The target was a putative peptidase from a viral metagenome, possibly one domain of it: MPTDYLSTVDMPLRLSMGRIRSQMQELGYGLLAYCGYRSPQEQARLYRRSRSYAEIVAKMAWYEQHGLSLLAQYLERVGPQAGQIGAHVTQAGPGESWHQYRQAVDAVPVVDSRLCWDYPAVTAAESDAWLMYQTLSGQEGLTWGGAWTVPDACHVQLSFAGSPLDRPYPSAAIAERQIVECAARYGWDD

The starting binder was a nanobody, numbered sequentially along its chain: QVQLVESGGGLVQAGASLRLSCAASGSISDVVILVMGWYRQAPGKQRELVAAIKNGGGSTNYADSVKGRFTISRDRAKNMVYLQMNSLKPEDTAVYYCNFLFQRYRGTEDSWGQGTQVTVSS

Modelled complex:
Amino acid sequence: MPTDYLSTVDMPLRLSMGRIRSQMQELGYGLLAYCGYRSPQEQARLYRRSRSYAEIVAKMAWYEQHGLSLLAQYLERVGPQAGQIGAHVTQAGPGESWHQYRQAVDAVPVVDSRLCWDYPAVTAAESDAWLMYQTLSGQEGLTWGGAWTVPDACHVQLSFAGSPLDRPYPSAAIAERQIVECAARYGWDD
Amino acid sequence: QVQLVESGGGLVQAGASLRLSCAASGSISDVVILVMGWYRQAPGKQRELVAAIKNGGGSTNYADSVKGRFTISRDRAKNMVYLQMNSLKPEDTAVYYCNFLFQRYRGTEDSWGQGTQVTVSS
Repeated sequence: MPTDYLSTVDMPLRLSMGRIRSQMQELGYGLLAYCGYRSPQEQARLYRRSRSYAEIVAKMAWYEQHGLSLLAQYLERVGPQAGQIGAHVTQAGPGESWHQYRQAVDAVPVVDSRLCWDYPAVTAAESDAWLMYQTLSGQEGLTWGGAWTVPDACHVQLSFAGSPLDRPYPSAAIAERQIVECAARYGWDD
Repeated sequence: QVQLVESGGGLVQAGASLRLSCAASGSISDVVILVMGWYRQAPGKQRELVAAIKNGGGSTNYADSVKGRFTISRDRAKNMVYLQMNSLKPEDTAVYYCNFLFQRYRGTEDSWGQGTQVTVSS
């Protein structure tokens, strides 16, 4: 079975997900947390997929203009990778995903020992498992990505904000200090 | 080690249809498949996205040149992805590659098939 990543997220989210999982188990359903923490280096690798060099340069310039030079460096260091020609999988650059702050999880329901990837689901049991995931996430005060304009049904996060770097930013000097502190706090060395 | 094998390519007349299939095998029980997709490469050209489907939620992405003609789908139970190609044109001639993006312990990993030739004659 695939690795479960619930241990990689911060305690408030981990406890909430634990309660959701326990309540789903009482109904005969599982919940696999297949992604938790994602480093800014990994985010940069995913961000570069299907983006031109000019698009990457423009994003780096945007980071520099906002006092976020560390994030520009993650994007610069990644360089072209095998996945660069792959499909767009994220609109979030390094530092722009709650996964880097250990405050987001991607999870998928399990019914009859099978991962229930379809949303909307095709069977009554799978539909019920997804409904429980959605409902219990709401009861825990989490933001469920399935309700977004571009749905992401597997995703839950602690924050209501769409991005940790949402505008308006503080001054460039404050932003730079904050991002350096985040790198230390969350272990962004990778 | 995950191995991807494409099938369904061939030589057809313009306006015809083909269905490509891709099967994943090997050590897939320890990984989560995030995205499945089809890419193509014509002689002298760069490999380009044709269509992709996210495993979670099933959202799709298509190249503009194939929208309305090609349909990507998956079989969630068999770890298979398909490309239905309708109204084929000579400019669709290429080697078509299957790609799966996996979530692993410390990051993601791409796996690629060896490719299947599609040739569309006028």

All structures were computed, and the binding outcomes are predictions drawn from those models rather than measurements.

Trial 1 introduced Leu101Arg+Thr108Ser into the binder's CDR3, and computed binding fell sharply. Leu101 had packed against target Arg49, while Thr108 had hydrogen-bonded to target Glu42 and Arg45 and touched Leu46. The variant could not be placed reliably, possibly reflecting repulsion between the arginines or loss of the threonine methyl group. The starting design remained the parent sequence.

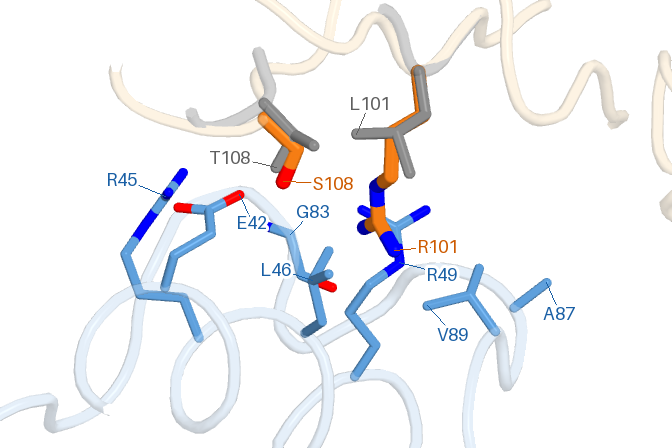
Leu101Arg+Thr108Ser overlaid on the earlier pose near target Glu42, Arg45, Leu46 and Arg49, with old side chains gray, new ones orange and target residues blue. The close-ups each come from a single predicted structure, whose polar contacts are dashed; the description keeps to bonds found in a majority of the models.

Trial 2, Arg104Tyr+Tyr105Phe in CDR3, strengthened the modelled interaction and became the parent sequence. Both positions kept their backbone hydrogen bonds to target Tyr5. Whereas Tyr105 had packed only on that residue, Phe105 also reached target Thr3, Thr8 and Trp188. Removing the hydroxyl may have let the ring settle more closely, although either mutation could have contributed.

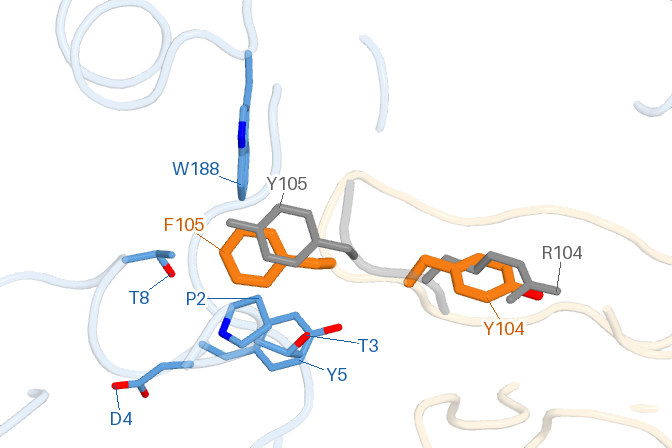
Arg104Tyr+Tyr105Phe beside target Thr3, Tyr5, Thr8 and Trp188.

In trial 3, Gln103Ile+Phe105Tyr was disfavored by the calculation and discarded. Binder position 103 exchanged packing on target Cys35 for packing on Tyr5 and Tyr34. That apparently did not offset the loss of the ring contacts at 105 and of backbone hydrogen bonds from binder Gly56 and Tyr104.

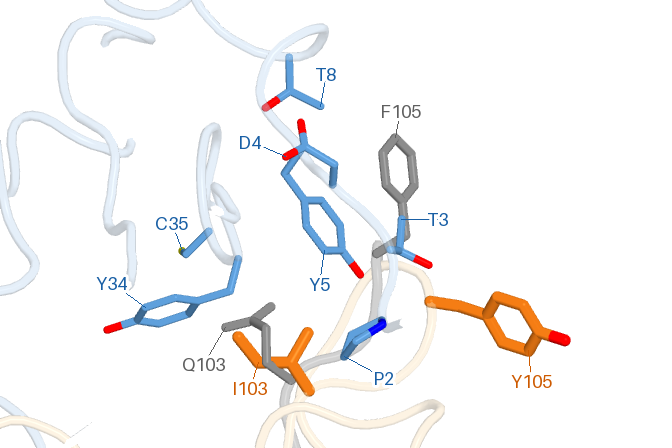
Gln103Ile+Phe105Tyr near target Tyr5, Tyr34 and Cys35.

Trial 4 tested Lys54Met+Asn55Phe in CDR2, which was expected to reduce affinity greatly and was dropped. Lys54 had hydrogen-bonded to the backbone of target Val89, and Asn55 had rested against target Trp117. A rigid ring may have fitted poorly there, but no dependable pose emerged to show the cause.

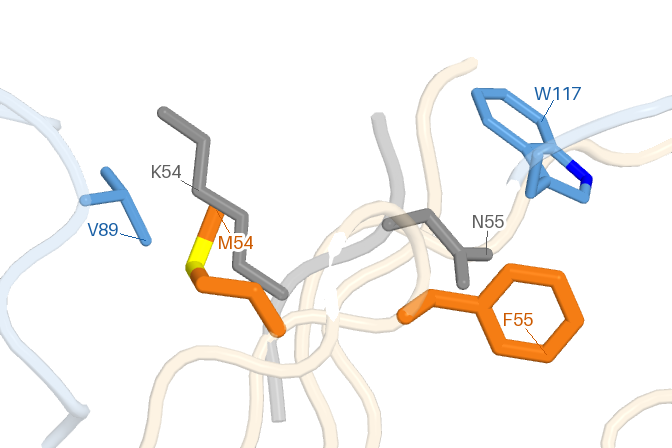
Lys54Met+Asn55Phe near target Val89 and Trp117.

With Asn55Thr+Leu101Phe in trial 5, the modelled interaction became much weaker, and the parent sequence stood. The mutations put a branched side chain beside target Trp117 and a bulkier one beside target Arg49. Either might have disturbed packing, but the binder's placement was too uncertain to tell.

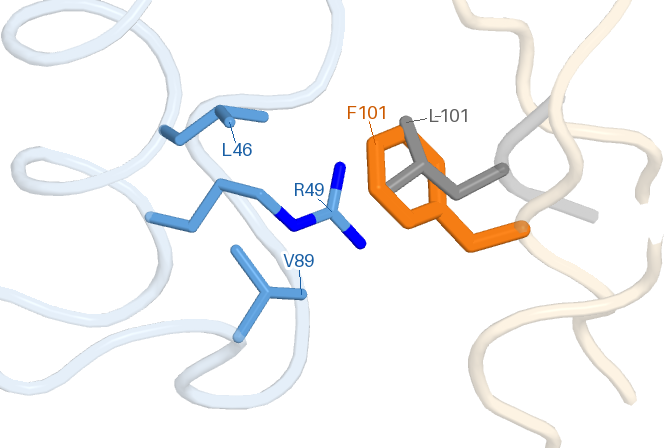
Leu101Phe near target Leu46, Arg49 and Val89.

Trial 6, Gly56Pro+Gly58Ser in CDR2, raised computed binding and was carried forward. Proline, which lacks an amide hydrogen, replaced the backbone bonds from Gly56 to target Trp117 and Ala153 with packing on Trp117, while binder Gly57 bonded to that residue's backbone. Ser58 added a hydrogen bond to target Asp118, where glycine had only grazed Tyr119. Replacing two glycines may also have stiffened the loop.

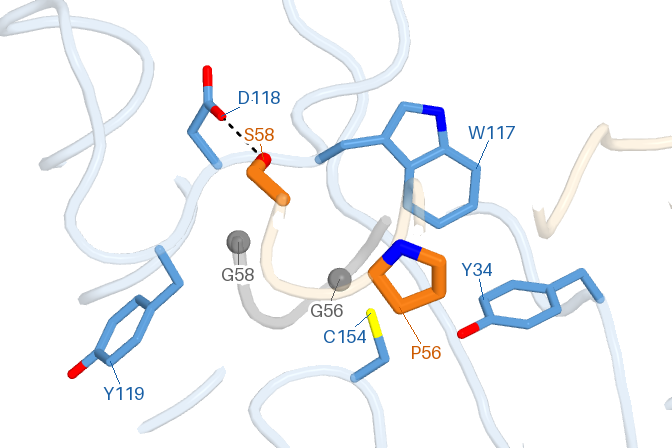
Gly56Pro+Gly58Ser beside target Trp117, Asp118 and Tyr119.

Leu34Val+Tyr104Gly, in trial 7, was predicted to reduce affinity and was not retained. In CDR1, Leu34 had packed on target Tyr34, which the shorter valine no longer reached consistently. Gly104 preserved the backbone bond to target Tyr5, so lost packing was a plausible cause, though binder Ser58 also lost its bond to target Asp118.

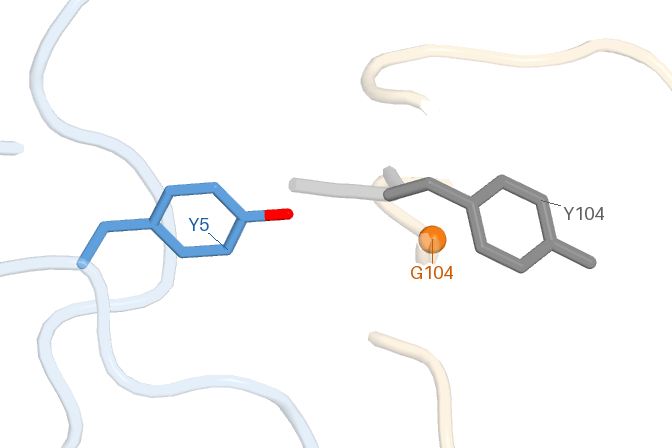
Tyr104Gly beside target Tyr5.

Trial 8 combined Asn55Tyr+Phe105Val, and computed binding went down, leaving the parent sequence unchanged. Tyr55 packed on target Trp117 as asparagine had, so its ring gained no new partner. The smaller Val105 retained target Thr3 and Tyr5 but lost Thr8.

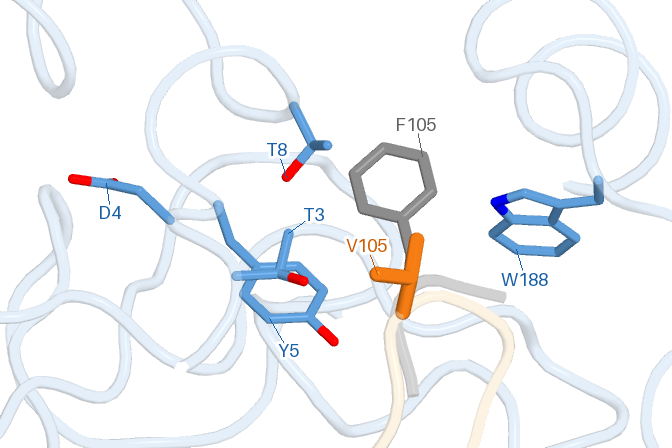
Phe105Val near target Thr3, Tyr5 and Thr8.

In trial 9, Lys54Ile+Asn55Met was favored by the calculation and became the parent sequence. Ile54 gave up the lysine's packing on target Ala87 and hydrogen bond to the His88 backbone, only brushing that loop. Met55 kept the contact with target Trp117, whose indole ring plausibly suited a flexible, nonpolar neighbor. Binder Tyr39 also regained a bond to the Ala87 backbone, and binder Trp112 packed on target Ile85. The effects of the two mutations could not be separated.

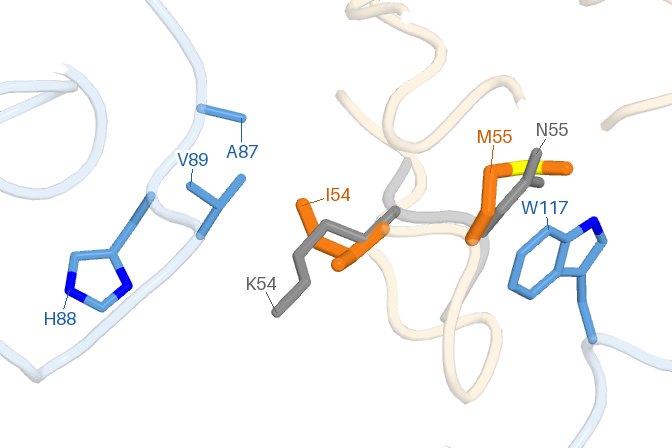
Lys54Ile+Asn55Met beside target Ala87, His88, Val89 and Trp117.

Trial 10, Ile54Val+Glu109Asp, left computed binding essentially level and was not adopted. Valine still lightly touched target Ala87 and His88, and neither acidic residue at CDR3 position 109 made a lasting contact. Binder Tyr39 lost its bonds to the backbone of target Gly86 and Ala87 without evident cost.

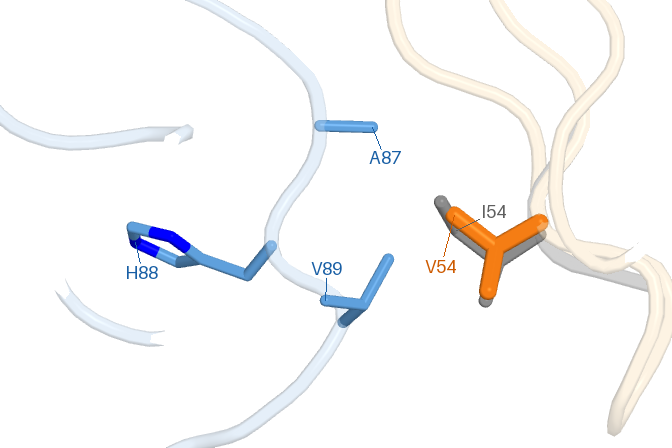
Ile54Val near target Ala87, His88 and Val89.

Ile54Gly+Phe105Arg greatly weakened the modelled interaction in trial 11 and was discarded. Gly54 no longer reached the target loop, and Arg105 kept only its backbone bond to target Tyr5. Binder Tyr104 lost its bond to the same residue, suggesting that this part of CDR3 had loosened.

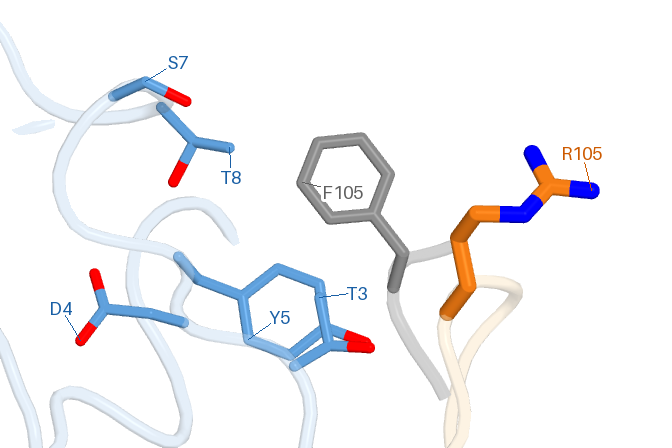
Phe105Arg near target Thr3, Tyr5 and Thr8.

Trial 12 restored two starting residues, Pro56Gly+Phe105Tyr, and was disfavored relative to the parent sequence, which was kept. Tyr105 matched the phenylalanine's contacts this time. Gly56, however, only skimmed target Trp117, and binder Gly57 lost its backbone bond there, consistent with a looser CDR2.

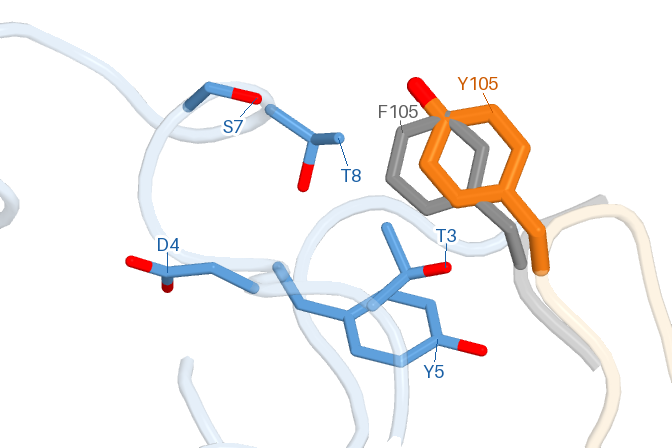
Phe105Tyr near target Thr3, Tyr5 and Thr8.

In trial 13, Phe105Glu+Asp110Leu lowered computed binding and was set aside. Glu105 lost contact with target Thr8 and brought a negative charge close to target Asp4. In the same binder loop, leucine could not maintain the salt bridge from Asp110 to target Arg49. Both changes plausibly worsened the charge match.

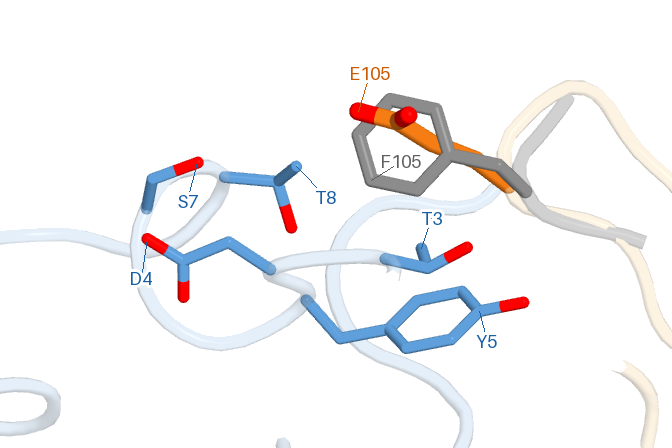
Phe105Glu near target Thr3, Asp4, Tyr5 and Thr8.

Trial 14, Pro56Ala+Phe105Pro, was expected to leave affinity about the same and was not carried forward. Ala56 packed on target Trp117 and additionally on Cys154, whereas Pro105 gave up the ring packing and backbone bond, merely brushing target Tyr5. New hydrogen bonds between binder Asp30 and target Thr3 may have compensated.

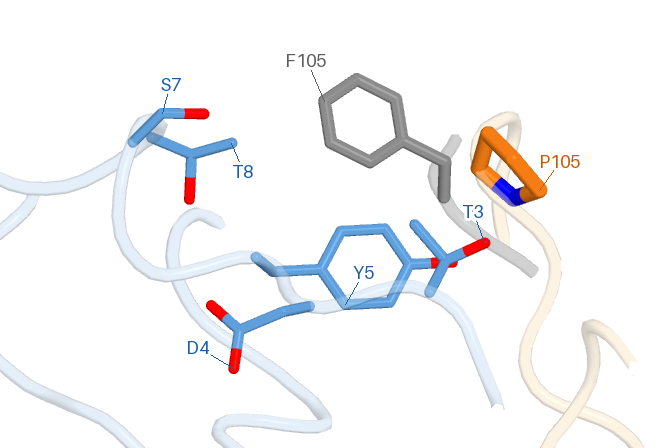
Phe105Pro near target Thr3, Tyr5 and Thr8.

With Pro56Asn+Tyr104Ser in trial 15, the modelled interaction barely changed, and the parent sequence was retained. Asn56 traded packing on target Trp117 for a hydrogen bond to Asp152 and contact with Cys154. Ser104 kept the backbone bond to target Tyr5, which required no aromatic side chain.

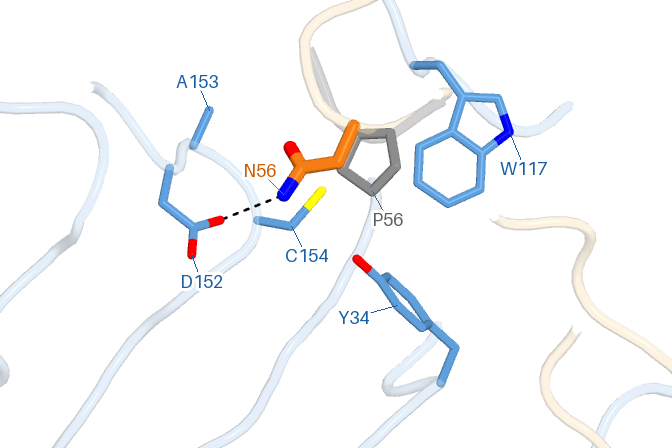
Pro56Asn near target Trp117, Asp152 and Cys154.

Trial 16, Ile54Ala+Tyr104Arg, was predicted to reduce affinity and was dropped. Ala54 made no persistent target contact, while Arg104 preserved the backbone bond to target Tyr5. Binder Ser58 also stopped packing on target Asp118, but these modest changes did not clearly explain the decline.

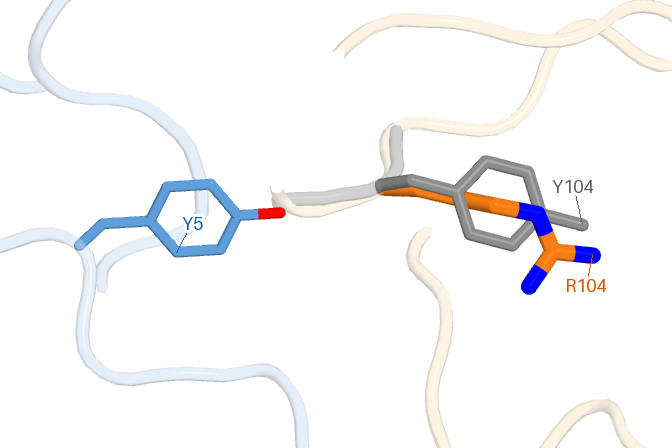
Tyr104Arg beside target Tyr5.

Leu34Val+Met55Phe, in trial 17, was strongly disfavored by the calculation and discarded. Val34 again lost the leucine's packing on target Tyr34. Phe55 still touched target Trp117, but its rigid ring may have conformed less well than methionine.

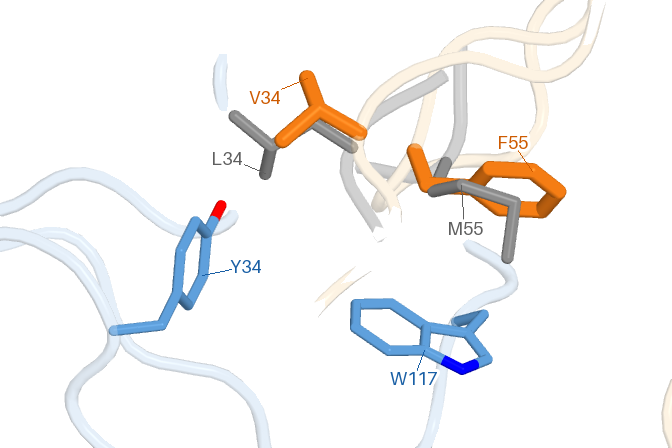
Leu34Val+Met55Phe beside target Tyr34 and Trp117.

In trial 18, Ile54Gly+Met55Trp caused a steep drop in computed binding and was not kept. Trp55 retained target Trp117, added packing on Val108 and Cys154, and hydrogen-bonded to Tyr34. However, Gly54 made no stable contact, and binder Gly57 lost its backbone bond to target Trp117. The bulky ring or the flexible glycine may have displaced CDR2.

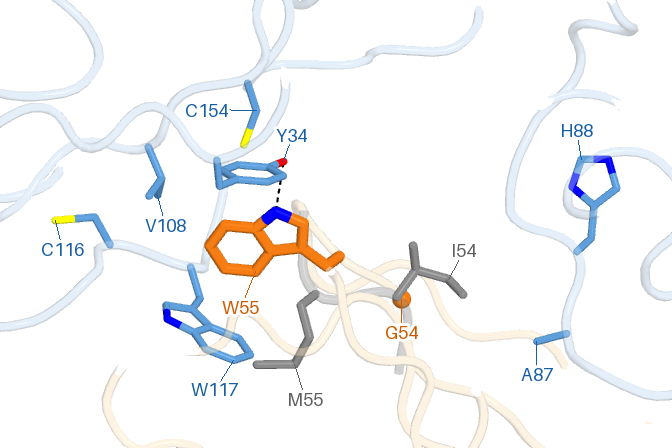
Ile54Gly+Met55Trp near target Tyr34, Ala87, Val108, Trp117 and Cys154.

The best design overall came from trial 9 and carried Lys54Ile+Asn55Met+Gly56Pro+Gly58Ser+Arg104Tyr+Tyr105Phe. Its interface was modelled with confidence, and its predicted binding was far stronger than that of the starting design: QVQLVESGGGLVQAGASLRLSCAASGSISDVVILVMGWYRQAPGKQRELVAAIIMPGSSTNYADSVKGRFTISRDRAKNMVYLQMNSLKPEDTAVYYCNFLFQYFRGTEDSWGQGTQVTVSS

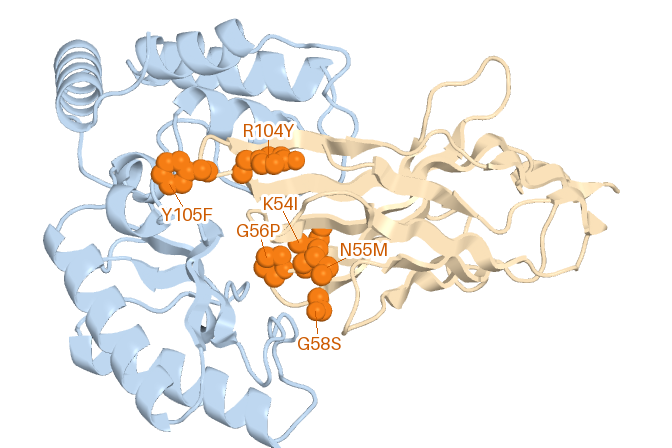
The final complex, with the target pale blue, the binder pale orange and side chains that differ from the start as orange spheres.

The predictions favored nonpolar packing around target Tyr34 and Trp117, supplied by binder Val32, Leu34, Met55 and Pro56, beside a backbone bond from Gly57 and a small hydrogen-bond donor at 58 for target Asp118. Isoleucine or valine suited position 54, and alanine or asparagine appeared tolerable at 56. Near the target's N-terminus, the calculation favored phenylalanine at 105 against Thr3, Tyr5 and Thr8, although one proline variant held level. Position 104 bonded through its backbone and accommodated tyrosine or serine.

The favored models also retained binder Leu101 and Asp110 at target Arg49, and Thr108 at target Glu42 and Arg45. Their framework, which was never mutated, paired Arg74 and Arg76 with target Asp118, Arg76 also with Glu126, and set Tyr39, Arg47 and Trp112 against the loop around target Ile85.

Because mutations were always paired, individual preferences remained inferences. The predictions disfavored variants with valine at 34, glycine or alanine at 54, an aromatic residue or threonine at 55, arginine or phenylalanine at 101, a charged residue, valine or tyrosine at 105, or no acidic side chain at 110.